Engineer: The binder covers a surface of bacterial small ribosomal subunit protein bS16 made up of strands, neighbouring loops and one face of a helix.

The target sequence is: MLKLRLTRLGRKKQPVYRIVAMEALGKRDGKAVAYLGTFNPLFAENQVKVNEEEVLKFLSNGAQPTQTVKSLLVKTGTWAKFEESKRK

The starting minibinder is: PPLEELSPAERFERLKGKRMREIKRRYPELVDRTVRILMRQAGSDDYAKALENALEALALLMGEMVEDDGMPVEDAYRAVEEVMENLIRQN

Structure prediction before any mutation:
């Protein structure tokens, strides 16, 4: 099972995080399967950037976001798109 | 009600609110300086809105550290402190 989660991108001077797809059963320091976006918590604007097409692809295949990542996807509108894309 | 009786979504929101309040309580000067930097960058004069937005972003990050990474809570607060310190150093 894949999770959509945050990992730290930058060093201590760069408070930037990646949104990644990663194997849930592996260790938390396992390798990312895909890089899906960034989260910069202290940006005044554009805190969250996502590769929406790829995110929707992983979600449609059953990847489970952490609650934090889900909140970020709600902010970008990507979660609403996912909910609309579900048929039946 | 205890956290274990809440749905995952209810628990998430309860903890987010708690973390927002605690970040402000622990680091009042860093929070104030952070908010003022963000207001300047956005051209905003709404301190209360900028404060809430900043605290929410930090609490969301902290939630990931604690709930998904299994980071001890005190280490997560120190990490949030570092995020603010780094912003301040760059500005």

How do they meet?

Analyst: The binder's third helix runs across the target's R5, Y17, P41, T68 and K75. Its second and fourth helices flank target L42, and its first meets the target helix. The structures and every effect on binding come from computation, with nothing measured. Each variant is compared with the reference, the best design so far.

Engineer: What does L to F at position 38 do?

Analyst: L38, in the second helix, rests against target L42. Predicted binding is much weaker. The ring keeps that contact and reaches target F43 and A44, but its rigid bulk may fit poorly beside this loop.

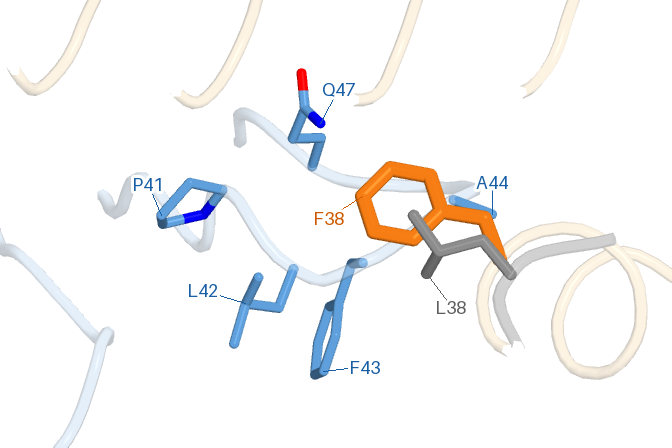
L to F at position 38 near target L42, F43 and A44, with the old side chain gray, the new one orange and target residues blue. Dashes in these pictures mark polar contacts in a single prediction; a bond that most other predictions lack is treated as absent in the text.

Engineer: And Q to A at position 41, in the same helix?

Analyst: Q41 only grazes target A44. The edit is predicted to be strongly deleterious. Alanine makes no lasting target contact, while binder D69 gains a salt bridge with target R28. These changes don't explain so large a loss.

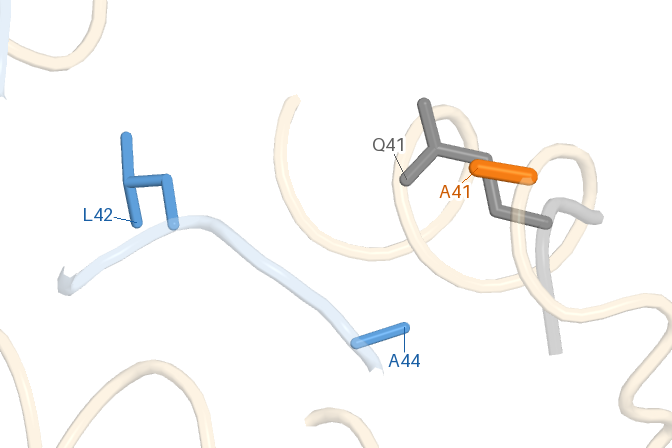
Q to A at position 41, with target L42 and A44.

Engineer: What about A to L at position 57?

Analyst: A57, in the third helix, sits against target P41. With leucine, predicted binding is far weaker. It also reaches target F39, Q47 and K75, while binder D68 loses its salt bridge with target K3. A branched hydrocarbon may suit this partly polar site poorly.

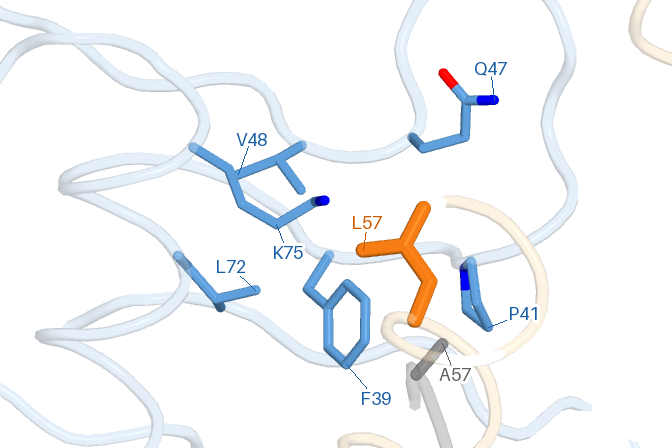
A to L at position 57, with target F39, P41, Q47 and K75.

Engineer: How does E to L at position 64 fare?

Analyst: E64, in the third helix, hydrogen-bonds to target T66 and the backbone of L6, and its own backbone bonds to T68. The edit is predicted to be highly deleterious. Leucine touches target L6, Y17 and T68, but those bonds vanish and the binder shifts. The carboxylate probably fixes the helix in place, as a hydrocarbon cannot.

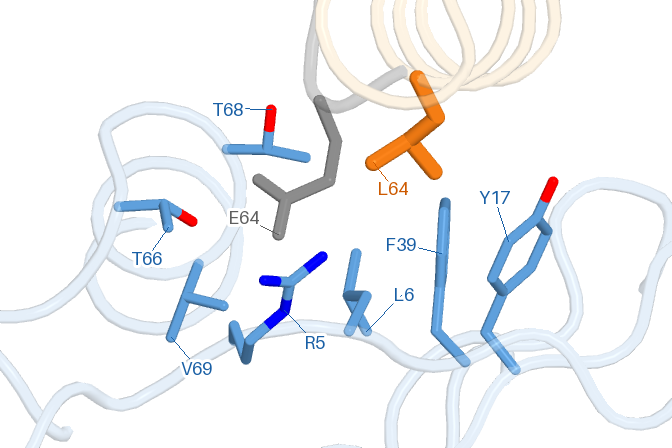
E to L at position 64, with target L6, Y17, T66 and T68.

Engineer: Take E to D at position 56.

Analyst: E56, in the third helix, forms a salt bridge with target K75. The prediction is neutral. Aspartate keeps the bridge, probably because the flexible lysine can meet a shorter acid.

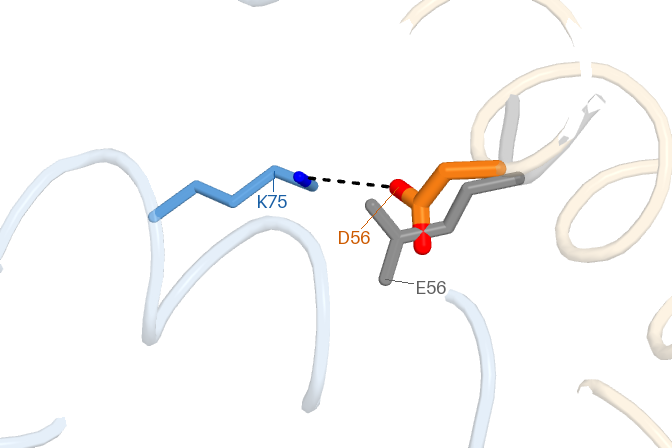
E to D at position 56, with target K75.

Engineer: What happens with D to Q at position 68?

Analyst: D68, further along that helix, pairs with target K3 and R5 and touches T66. Predicted binding is weaker. Glutamine keeps only the T66 contact, suggesting that this basic patch prefers a negative charge. The starting design remains the reference.

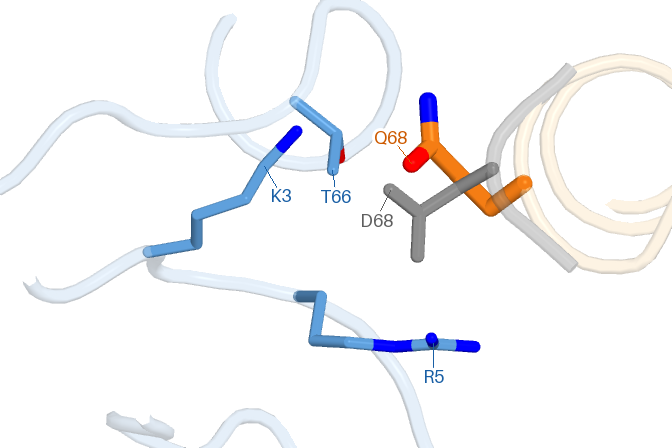
D to Q at position 68, with target K3, R5 and T66.

Engineer: And A to Q at position 79?

Analyst: A79, in the fourth helix, has no stable contact with the target. This edit is predicted to be beneficial. Glutamine hydrogen-bonds to target R8, and binder L38 picks up target A44. The longer polar side chain likely spans a gap that alanine cannot. This variant becomes the reference.

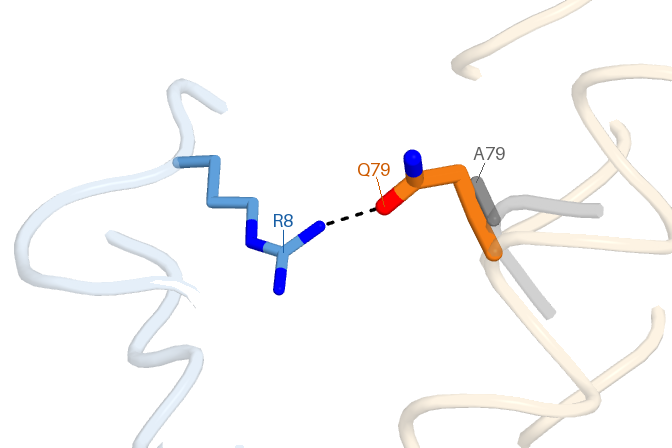
A to Q at position 79, with target R8.

Engineer: What if we then take Q to W at position 79?

Analyst: That replaces the hydrogen-bond partner of target R8, and predicted binding is weaker. Tryptophan lies against R8 without the bond, and binder T34 loses touch with target L42. The arginine seems better served by an amide oxygen than by a ring, so Q79 stays.

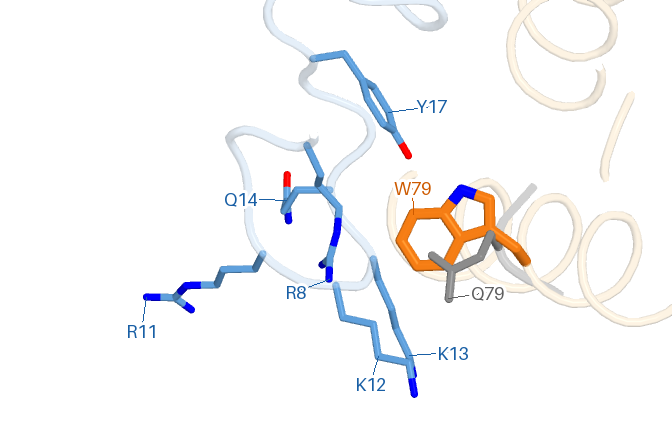
Q to W at position 79, with target R8 and its neighbours.

Engineer: How about L to H at position 38 with L to T at position 60?

Analyst: L38 touches target L42 and A44. L60, in the third helix, leans on target S71 and bonds to T68 through its backbone. Together the edits are predicted to be strongly deleterious. Histidine keeps the old contacts and bonds to the L42 backbone, but threonine only brushes the target and lacks the T68 bond. A ring at 38, looser packing at 60, or both could be responsible.

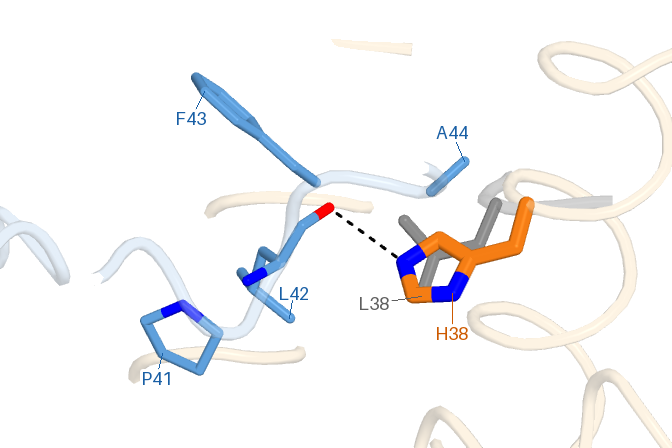
L to H at position 38, with target P41, L42, F43 and A44.

Engineer: And A to Y at position 57 with N to Y at position 86?

Analyst: A57 touches target P41, while N86, in the fourth helix, touches target K13 and bonds to its backbone. The pair is predicted to be neutral. Y57 spreads across target F39, P41, Q47, L72 and K75. Y86 covers target K13, Q14 and P15 without the bond. The effects may cancel, but bulk alone seems unlikely to explain leucine's result at 57. Neither edit is kept.

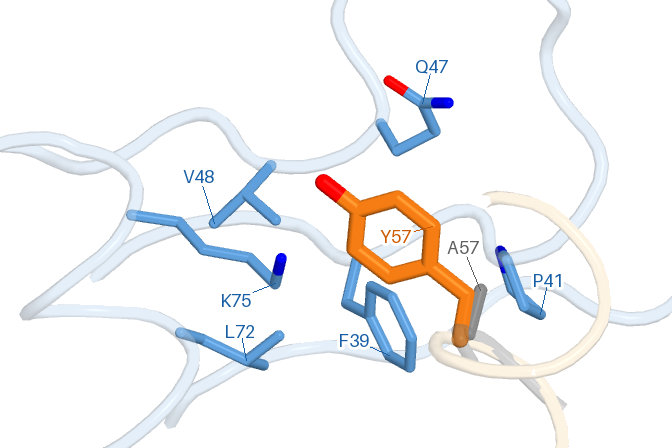
A to Y at position 57, with target F39, P41, Q47, L72 and K75.

Engineer: What does A to N at position 57 give?

Analyst: Again the alanine touches only target P41. Predicted binding is stronger. Asparagine contacts target F39 and P41 and bonds to the P41 backbone, so a compact polar group seems to suit this loop edge. Binder D68 gains a backbone bond to target R5 and loses the K3 bridge, which is apparently dispensable. The reference now carries N57 and Q79.

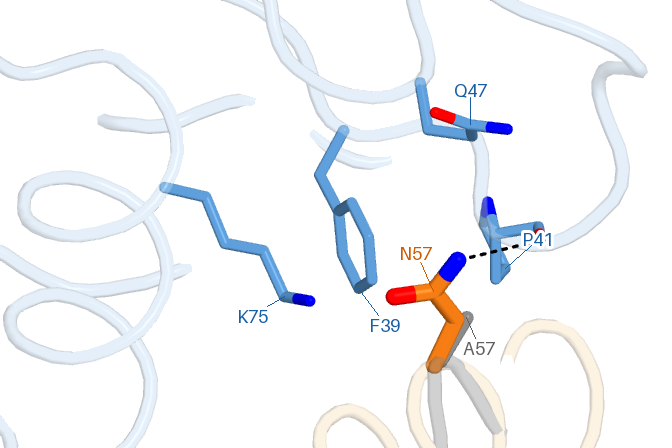
A to N at position 57, with target F39, P41, Q47 and K75.

Engineer: Consider L to W at position 38 with D to N at position 69.

Analyst: L38 rests on target L42. D69, in the third helix, forms a salt bridge with target R5 and a backbone bond to R28. The combination makes predicted binding much weaker. Tryptophan leaves L42 for target F43, A44 and Q47, bonding to the F43 backbone, while N69 scarcely reaches R5. The displaced packing and the lost charge are both plausible causes.

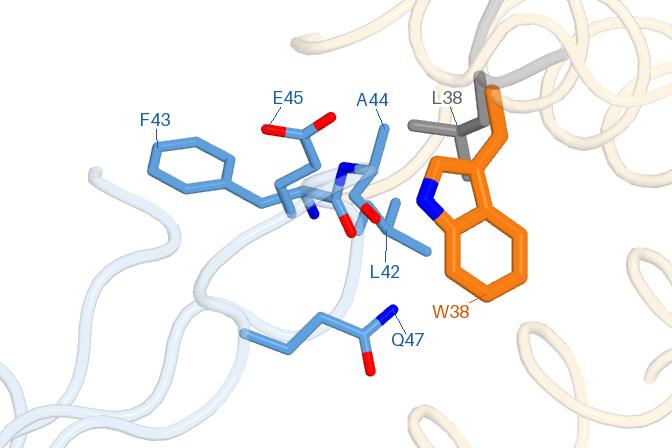
L to W at position 38, with target L42, F43, A44 and Q47.

Engineer: What about V to I at position 66?

Analyst: V66, in the third helix, makes no sustained target contact. Predicted binding is essentially unchanged. Isoleucine makes none either, which probably explains the indifference, although binder N57 loses its bond to target P41. Valine stays.

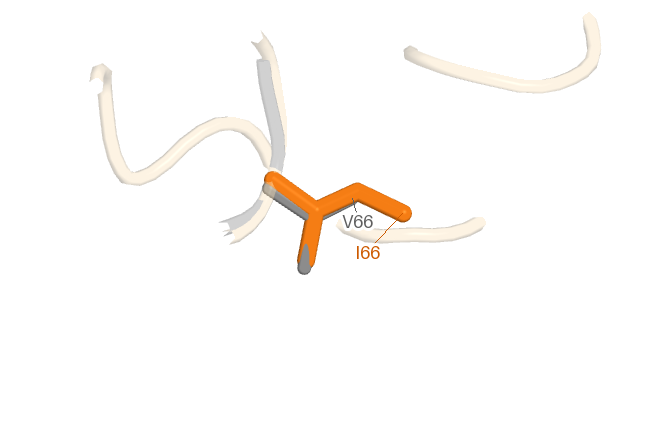
V to I at position 66, with no target residue near enough to be drawn.

Engineer: And E to T at position 82 with V to M at position 83?

Analyst: Both lie in the fourth helix, where E82 skims target R8 and V83 touches target L42. The pair is predicted to be beneficial. T82 has no regular target contact, while M83 settles against target P41. Binder L38 regains target A44, but T34 leaves target L42 and N57 lacks its P41 bond. Flexible methionine may fit the proline well, though neither edit can be credited alone. Both join the reference.

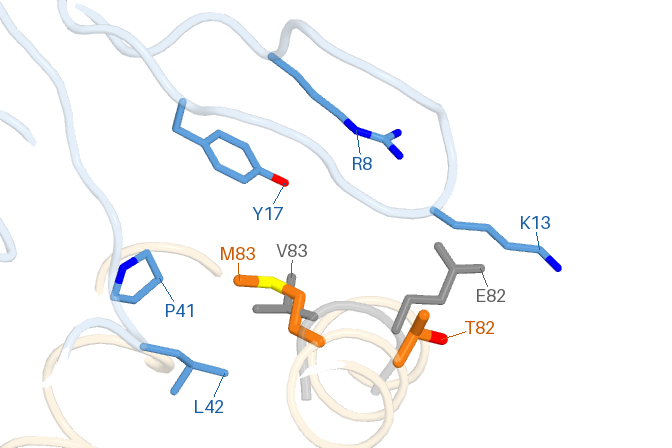
E to T at position 82 and V to M at position 83, with target R8, P41 and L42.

Engineer: How does L to M at position 38 compare?

Analyst: Here L38 touches target L42 and A44. The edit is predicted to be neutral. Methionine holds L42 but not A44, and binder N57 recovers its P41 bond. A flexible nonpolar chain seems acceptable where every variant with a ring lost ground. Leucine is retained.

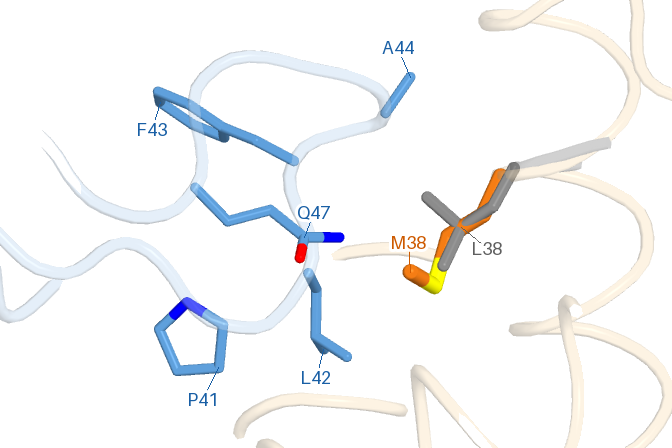
L to M at position 38, with target L42, F43 and A44.

Engineer: What about E to D at position 56 with L to K at position 61?

Analyst: E56 pairs with target K75, and L61, in the third helix, lies against target Y17. Predicted binding is far weaker. No reliable bound arrangement emerges, so new contacts cannot be described. D56 alone was neutral in an earlier design, which points to the lysine, perhaps because it puts a charge against an aromatic patch.

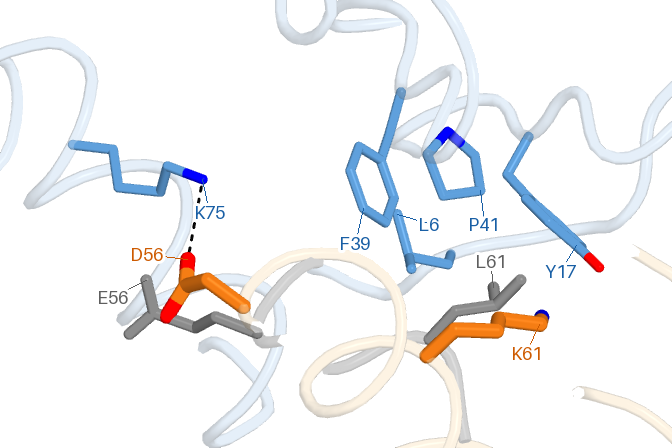
L to K at position 61 and E to D at position 56, with target Y17, F39, P41 and K75.

Engineer: And L to E at position 61?

Analyst: The leucine's partner is again target Y17. The edit is predicted to be strongly deleterious. Glutamate touches Y17 and hydrogen-bonds to it, but binder M83 moves from target P41 to P15, and N86 loses its bond to target K13. The new bond probably cannot repay the cost of burying a charge.

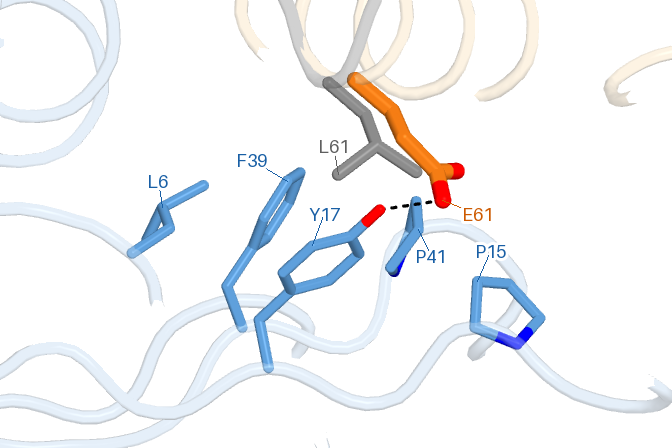
L to E at position 61, with target P15, Y17, F39 and P41.

Engineer: Which design comes out best overall?

Analyst: The one with A to N at position 57, A to Q at position 79, E to T at position 82 and V to M at position 83. Its predicted binding is much stronger than the starting design's, and its interface is modelled confidently.

Its sequence is: PPLEELSPAERFERLKGKRMREIKRRYPELVDRTVRILMRQAGSDDYAKALENALENLALLMGEMVEDDGMPVEDAYRQVETMMENLIRQN

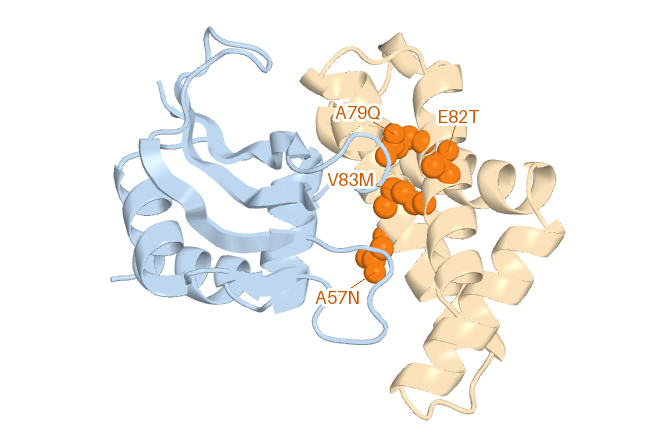
The final complex, with the target pale blue, the binder pale orange and side chains that differ from the start as orange spheres.

Engineer: So what does this target want from a binder?

Analyst: The predictions favor nonpolar packing held in place by polar contacts. Binder E64 bonds to target T66 and the L6 backbone. Acids at 68 and 69 face target R5, and either acid at 56 pairs with target K75. Leucine at 61 covers target Y17, and leucine or methionine at 38 meets target L42. Binder L58, M83 and L87 add packing around target P41 and L42, while F12 and L60 lie against the target helix, though their separate contributions are unknown.

Amides are favored at 57 and 79, although their hydrogen bonds to target P41 and R8 are not steady features of the final model. Binder Q41 is worth keeping despite its slight contact. The predictions argue against rings at 38, charges at 61, leucine at 57 or 64, tryptophan at 79 and removing the charge at 68. Touching more of the target does not by itself make predicted binding stronger.